User: The target is the bacterial FAD assembly factor SdhE: MSEELNDIDARRVCWHSRRGMLELDVILVPFAENKYLGLAEDDKRRYRDLLECEDPDLFAWFMEHQNPDDADFQRIVAVVLEYARSPK

The starting binder is a nanobody: AVQLQASGGGFVQPGGSLRLSCAASGFDFSRSIMNWFRQAPGKEREFVSEIFIKFALTYYADSVKGRFTISRDNSKNTVYLQMNSLRAEDTATYYCAKMELGSTYSDDIRYWGQGTQVTVSS

The two are predicted to dock like this:
Amino acid sequence: MSEELNDIDARRVCWHSRRGMLELDVILVPFAENKYLGLAEDDKRRYRDLLECEDPDLFAWFMEHQNPDDADFQRIVAVVLEYARSPK
Amino acid sequence: AVQLQASGGGFVQPGGSLRLSCAASGFDFSRSIMNWFRQAPGKEREFVSEIFIKFALTYYADSVKGRFTISRDNSKNTVYLQMNSLRAEDTATYYCAKMELGSTYSDDIRYWGQGTQVTVSS
């Protein structure tokens, strides 16, 4: 895989991770910038798919007010939350 | 500090069953990602099972799928591995682990508990 293709993908993901909501941005932006490129390809796909969801759904999931019904969203939400809570 | 205490190992005949437990402390168990690994003498440590505690999402190595079941009890901060239809090749030291996702671009780090021995022999 070309490093240029990975950089383009990572930049798109970082742009899409900025939702303009403080509560989401403080969780999603650091993950996109620092962890996304290290994910397995299936988890990269799950994260890209997650970013296509609407902000109210993402807010409810990441503030833990509601759980996703879809197992792929459940997995990637859990990964992002674990990253956000891990020591840096 | 992260602490993981695995227990429940022993001697069992082929076809038998054992239930391993991993008591956890020192971290937010309910939102963690937990694993079982095993290591036979002279071999590399190999993946057995994984659970995402929050959603009870489970994953298994092909060699144990259908025979082993990972589960958790949030009230006890404990992960279980129910091992059924045991075979001689399941003989190994079994390790409980907690995944840590704190580093940029690097591989995930795991905190390891003490192992518990499982011996399957006739």

Where does it sit?

Expert: It lies mainly along the target helix carrying Q74, R75, A78, V79 and E82, and reaches the loop bearing E64, N67 and P68. Structures and binding changes alike are computed, not measured in the lab. Numbering is sequential along each chain, with no antibody scheme, and the baseline is the best design so far.

User: Suppose F55Q and G102L are present. Does the nanobody become a poorer binder?

Expert: Yes, a far poorer one, by prediction. In CDR2, F55 rests against target N67, P68, Q74 and A78, while G102 in CDR3 grazes target Y83, P87 and K88. The variant cannot be placed reliably. Lost ring packing or crowding by leucine could be responsible.

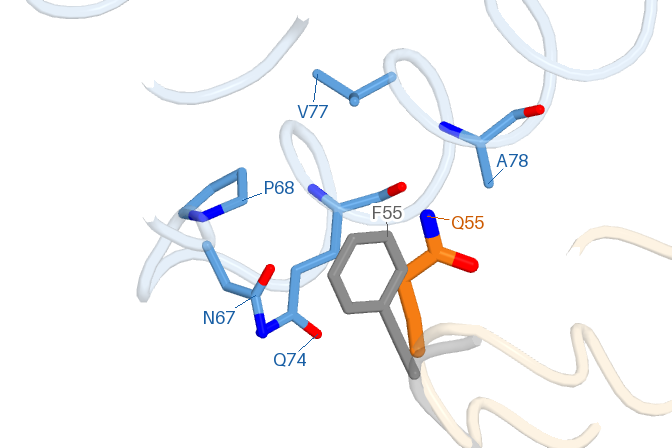
F55Q, laid onto the baseline pose, with the old side chain gray, the new one orange, and target N67, P68, Q74, V77 and A78 blue. Throughout, dashed lines are the polar contacts of just the one model drawn; some don't hold up in repeat predictions, and the text doesn't count them.

User: I'm deciding whether to order the variant with L57N and L101F. Does it bind better or worse than the baseline?

Expert: Worse; predicted binding drops. L57 in CDR2 lies against target Q74 and R75, and L101 in CDR3 against target V79, E82 and Y83. The new contacts are uncertain. One leucine turns polar and the other bulkier, and either change may spoil the fit.

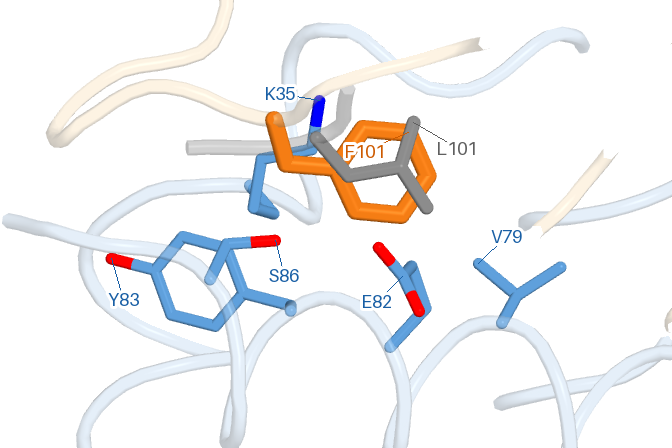
L101F beside target K35, V79, E82, Y83 and S86.

User: Weaker or stronger: the binder with Y59T?

Expert: Much weaker, as modelled. Y59 in CDR2 both packs against and hydrogen-bonds to target R75. No dependable arrangement emerges with threonine, which is probably too short to do either job.

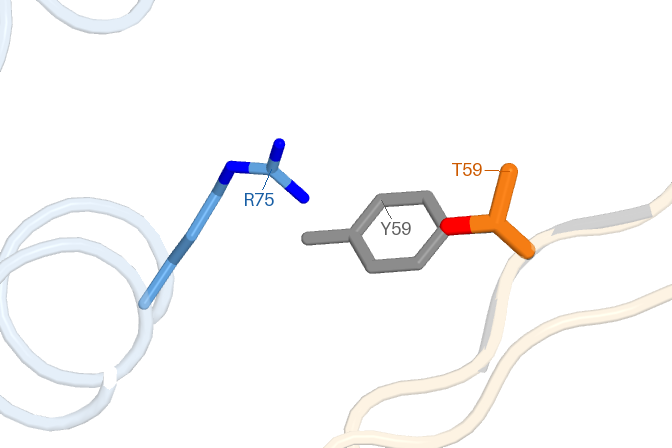
Y59T, laid onto the baseline pose, beside target R75.

User: Tell me whether L101P leaves binding better or worse than the baseline.

Expert: Far worse, by prediction. Proline replaces the leucine covering target V79, E82 and Y83, and the binder's placement becomes uncertain. With less reach, a restricted backbone and no amide hydrogen, proline may distort CDR3.

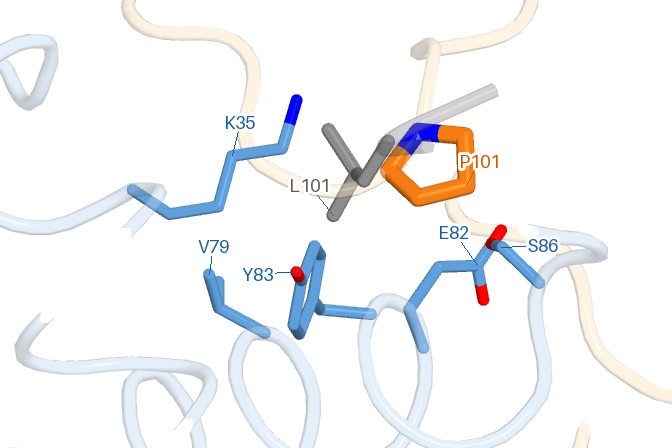
L101P beside target K35, V79, E82, Y83 and S86.

User: Is F55I with L101I an upgrade or a downgrade?

Expert: A large predicted downgrade. The ring beside target P68 and the leucine beside target Y83 both become isoleucine, with no reliable new contacts to inspect. Both positions stay hydrophobic, suggesting that shape matters at one or both.

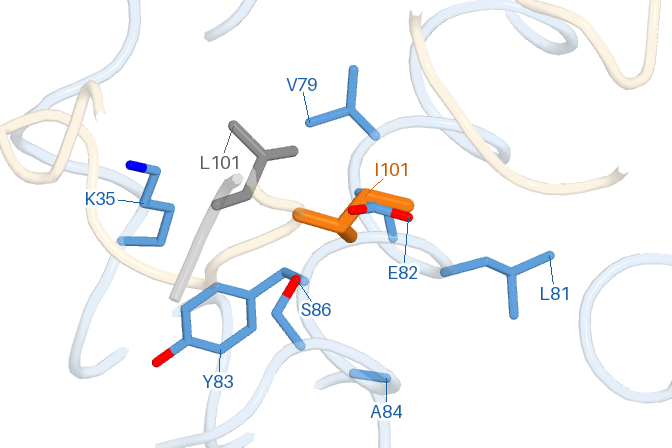
L101I, laid onto the baseline pose, beside target K35, V79, L81, E82, Y83, A84 and S86.

User: What is your best estimate: do A56D and M99L strengthen, weaken or preserve binding?

Expert: They strengthen it, by this estimate, and both join the baseline. CDR2 position 56 has no steady target contact before or after, and CDR3 position 99 only brushes target E82 either way. The contacts don't explain this gain.

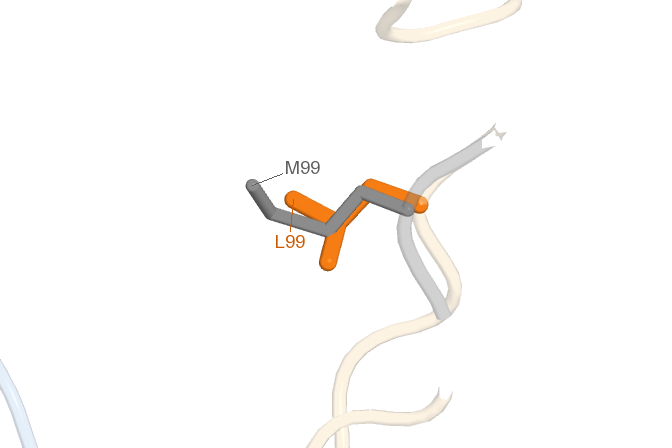
M99L, with no target residue close enough to draw.

User: Suppose the next trial has E50A and L57I. Is the binder poorer?

Expert: Yes, it is predicted to be far poorer. E50 in CDR2 forms a salt bridge with target R75, and binder L57 meets target A71, Q74 and R75. The variant has no trustworthy pose. Alanine cannot keep the charge pair, though isoleucine's different branching may also hurt.

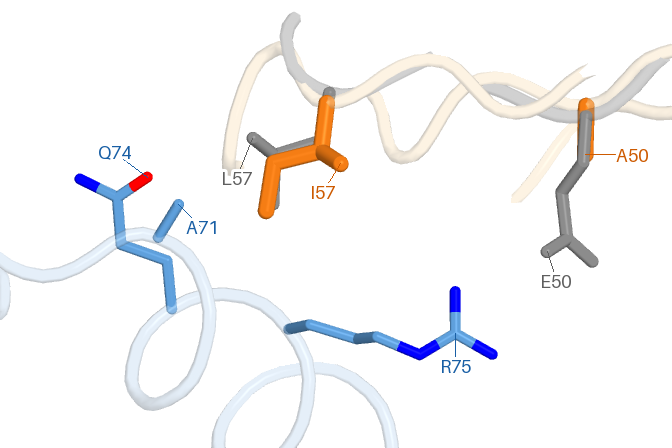
L57I and E50A, laid onto the baseline pose, beside target A71, Q74 and R75.

User: I'm considering ordering F52V. Better or worse than the baseline?

Expert: Better; predicted binding improves, and F52V is carried forward. F52 in CDR2 presses against target R75, A78 and V79, whereas valine only skims R75 and A78. Binder I33 gains packing against target V79, so the smaller residue may let its neighbours settle onto the helix.

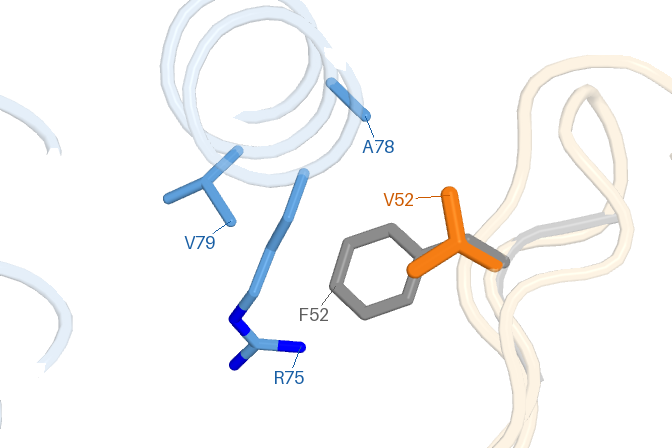
F52V beside target R75, A78 and V79.

User: Weaker or stronger with R31Y and E100D?

Expert: Stronger, as modelled, so both enter the baseline. R31 in CDR1 pairs with target E64 but sits near the target's positive R85. Tyrosine hydrogen-bonds to E64 and lies against target E64, L81 and R85, plausibly relieving repulsion. In CDR3, E100 touches target S86 and P87, while D100 sits near the target's negative E82.

Elsewhere, binder I33 and K54 gain packing, L57 and L101 lose some, and D108 loses its salt bridge to target K35. Neither change can be credited alone.

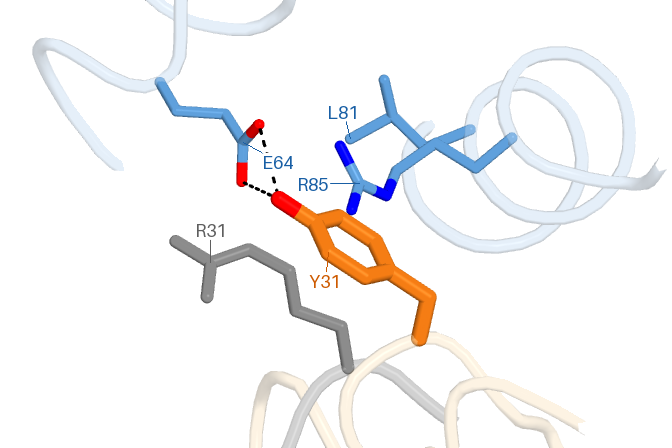
R31Y beside target E64, L81 and R85.

User: Tell me whether I33Q leaves binding better or worse.

Expert: Neither; predicted binding looks about equal, and the baseline keeps I33. This CDR1 isoleucine sits on target A78 and V79, while glutamine only grazes them and E82. Binder Y31 and S32 gain contacts with E82, and D100's unfavourable approach to it disappears. That may offset the looser packing and the contacts lost by binder L99 and L101.

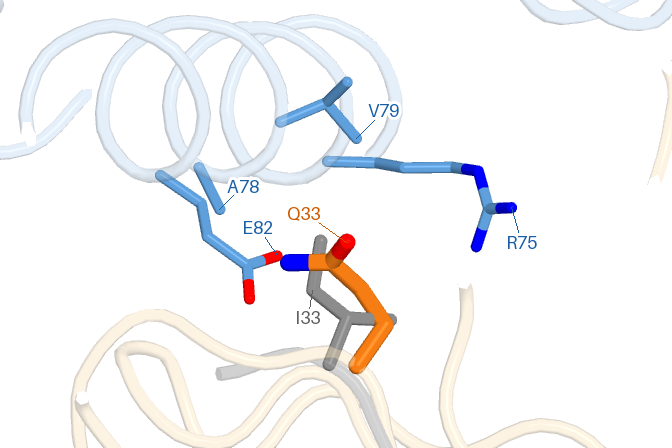
I33Q beside target R75, A78, V79 and E82.

User: Is F55I alone an upgrade or a downgrade?

Expert: A large downgrade, by prediction. F55 now spans target N67, P68, Q74, V77 and A78, and with isoleucine the binder finds no convincing placement. A broad, flat ring apparently fills this space between loop and helix better than a smaller, branched side chain.

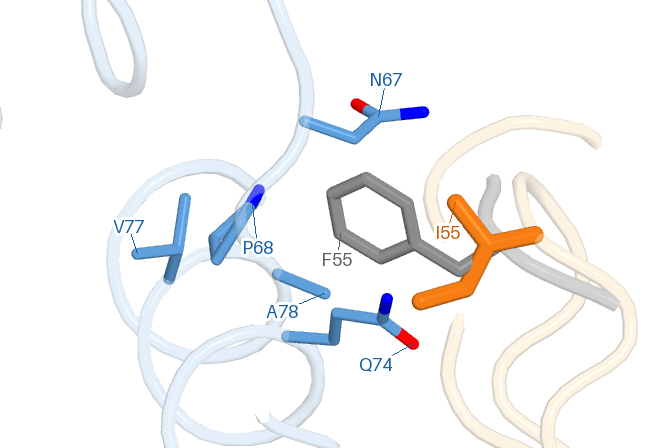
F55I beside target N67, P68, Q74, V77 and A78.

User: Would you estimate that Y31W with K54Y strengthens, weakens or preserves binding?

Expert: Weakens it, by this estimate. W31 reaches further, adding target V77 and A78, but loses the hydrogen bond to target E64. In CDR2, K54 has a salt bridge to E64 and packs against target L81, whereas Y54 merely brushes target N67. Losing both polar links to E64 may outweigh the extra packing.

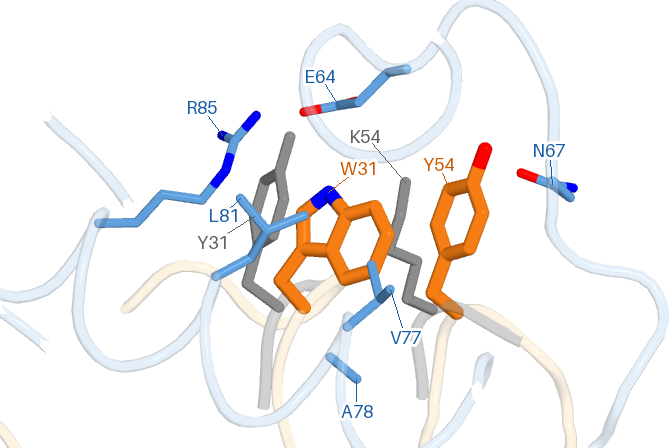
Y31W and K54Y beside target E64, N67, V77, A78, L81 and R85.

User: Suppose Y31D and K54V are present instead. Is it a poorer binder?

Expert: Yes, far poorer in the prediction. Both residues that engage target E64 and L81 are replaced, and the new arrangement is uncertain. Removing a positive charge while adding a negative one near E64 probably turns attraction into repulsion.

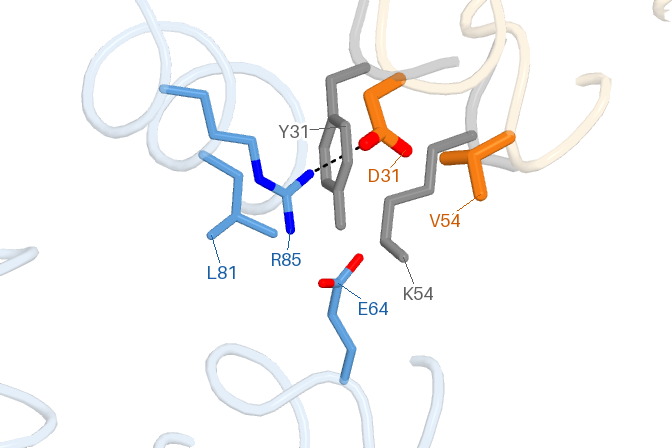
Y31D and K54V beside target E64, L81 and R85.

User: If I order F55T with G102A, should I expect better or worse binding?

Expert: Worse; predicted binding drops sharply. T55 still touches target N67 and Q74, hydrogen-bonding to the latter, but gives up P68, V77 and A78. A102 grazes target K35 instead of Y83, S86 and P87. Binder I33 and L57 lose packing, though Y31, V52 and K54 gain contacts. Given F55I alone, ring loss is a likely cause, but G102A may contribute.

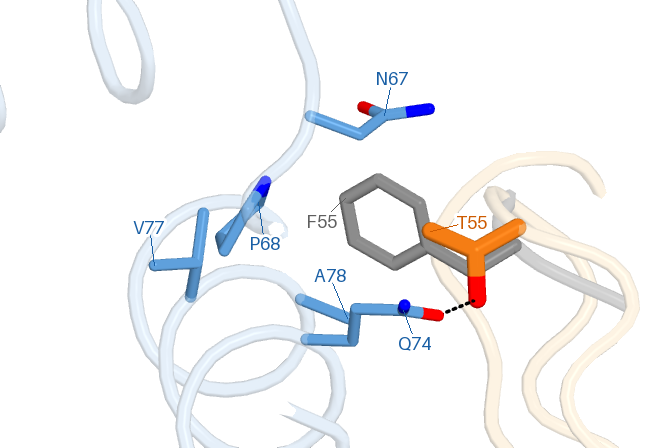
F55T beside target N67, P68, Q74, V77 and A78.

User: Weaker or stronger: Y31P with I33F?

Expert: Weaker, as computed. P31 gives up tyrosine's contacts with target E64, L81 and R85 and hardly reaches target E82. F33 covers target A78 and V79 as isoleucine does, while other contacts shift both ways. The losses point toward position 31, though this trial doesn't isolate it.

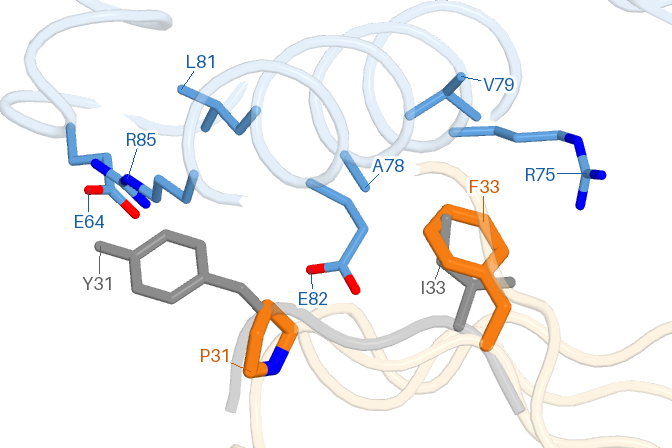
I33F and Y31P beside target E64, R75, A78, V79, L81, E82 and R85.

User: Tell me whether Y31H with S103G binds better or worse than the baseline.

Expert: Worse, by prediction. H31 keeps the hydrogen bond to target E64 and packing against E64 and R85, but misses L81. In CDR3, G103 makes a backbone hydrogen bond to target K35, which serine only skims. Binder I33, L57 and L99 lose packing as L101 and Y105 gain some. Reduced hydrophobic cover or a floppier CDR3 could explain the decline.

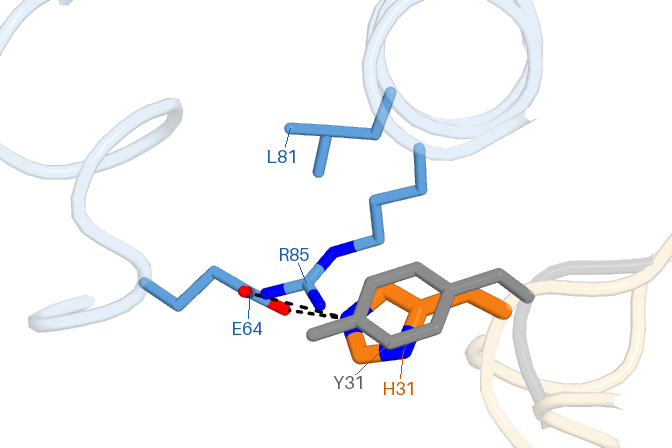
Y31H beside target E64, L81 and R85.

User: Which design ranks best overall?

Expert: The one with R31Y, F52V, A56D, M99L and E100D. It has a confidently modelled interface and is predicted to bind far better than the start.

Its sequence is: AVQLQASGGGFVQPGGSLRLSCAASGFDFSYSIMNWFRQAPGKEREFVSEIVIKFDLTYYADSVKGRFTISRDNSKNTVYLQMNSLRAEDTATYYCAKLDLGSTYSDDIRYWGQGTQVTVSS

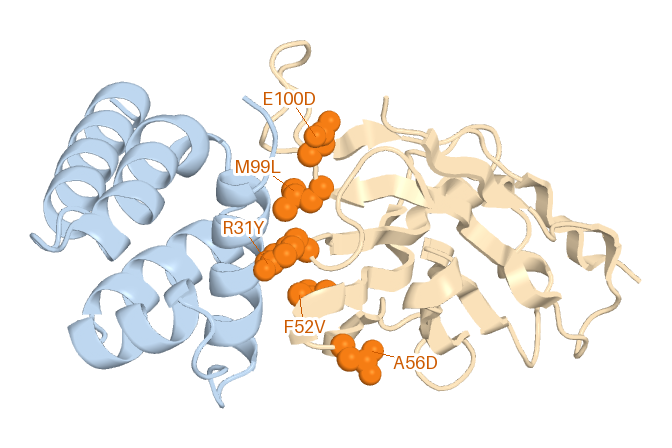
The whole final complex, with the target pale blue, the binder pale orange and side chains that differ from the start as orange spheres.

User: What does this target want from a binder?

Expert: In CDR2, the predictions favor phenylalanine at 55, between the target's loop and helix, and the smaller valine over phenylalanine at 52. Binder E50, L57 and Y59 surround target R75 with an opposite charge, a hydrophobic chain and a ring.

Near target E64 and L81, they favor Y31, which both packs and hydrogen-bonds, alongside a positive K54. Binder L101 covers target K35 and Y83, while position 33 tolerates isoleucine or glutamine. Binder D28 and K98 form salt bridges with target R85 and E82, respectively, though no trial tests them.

The predictions argue against shrinking the side chains at 55 or 59 and against proline at 101. From paired changes only, they also discourage removing the charged partners of target E64 and R75.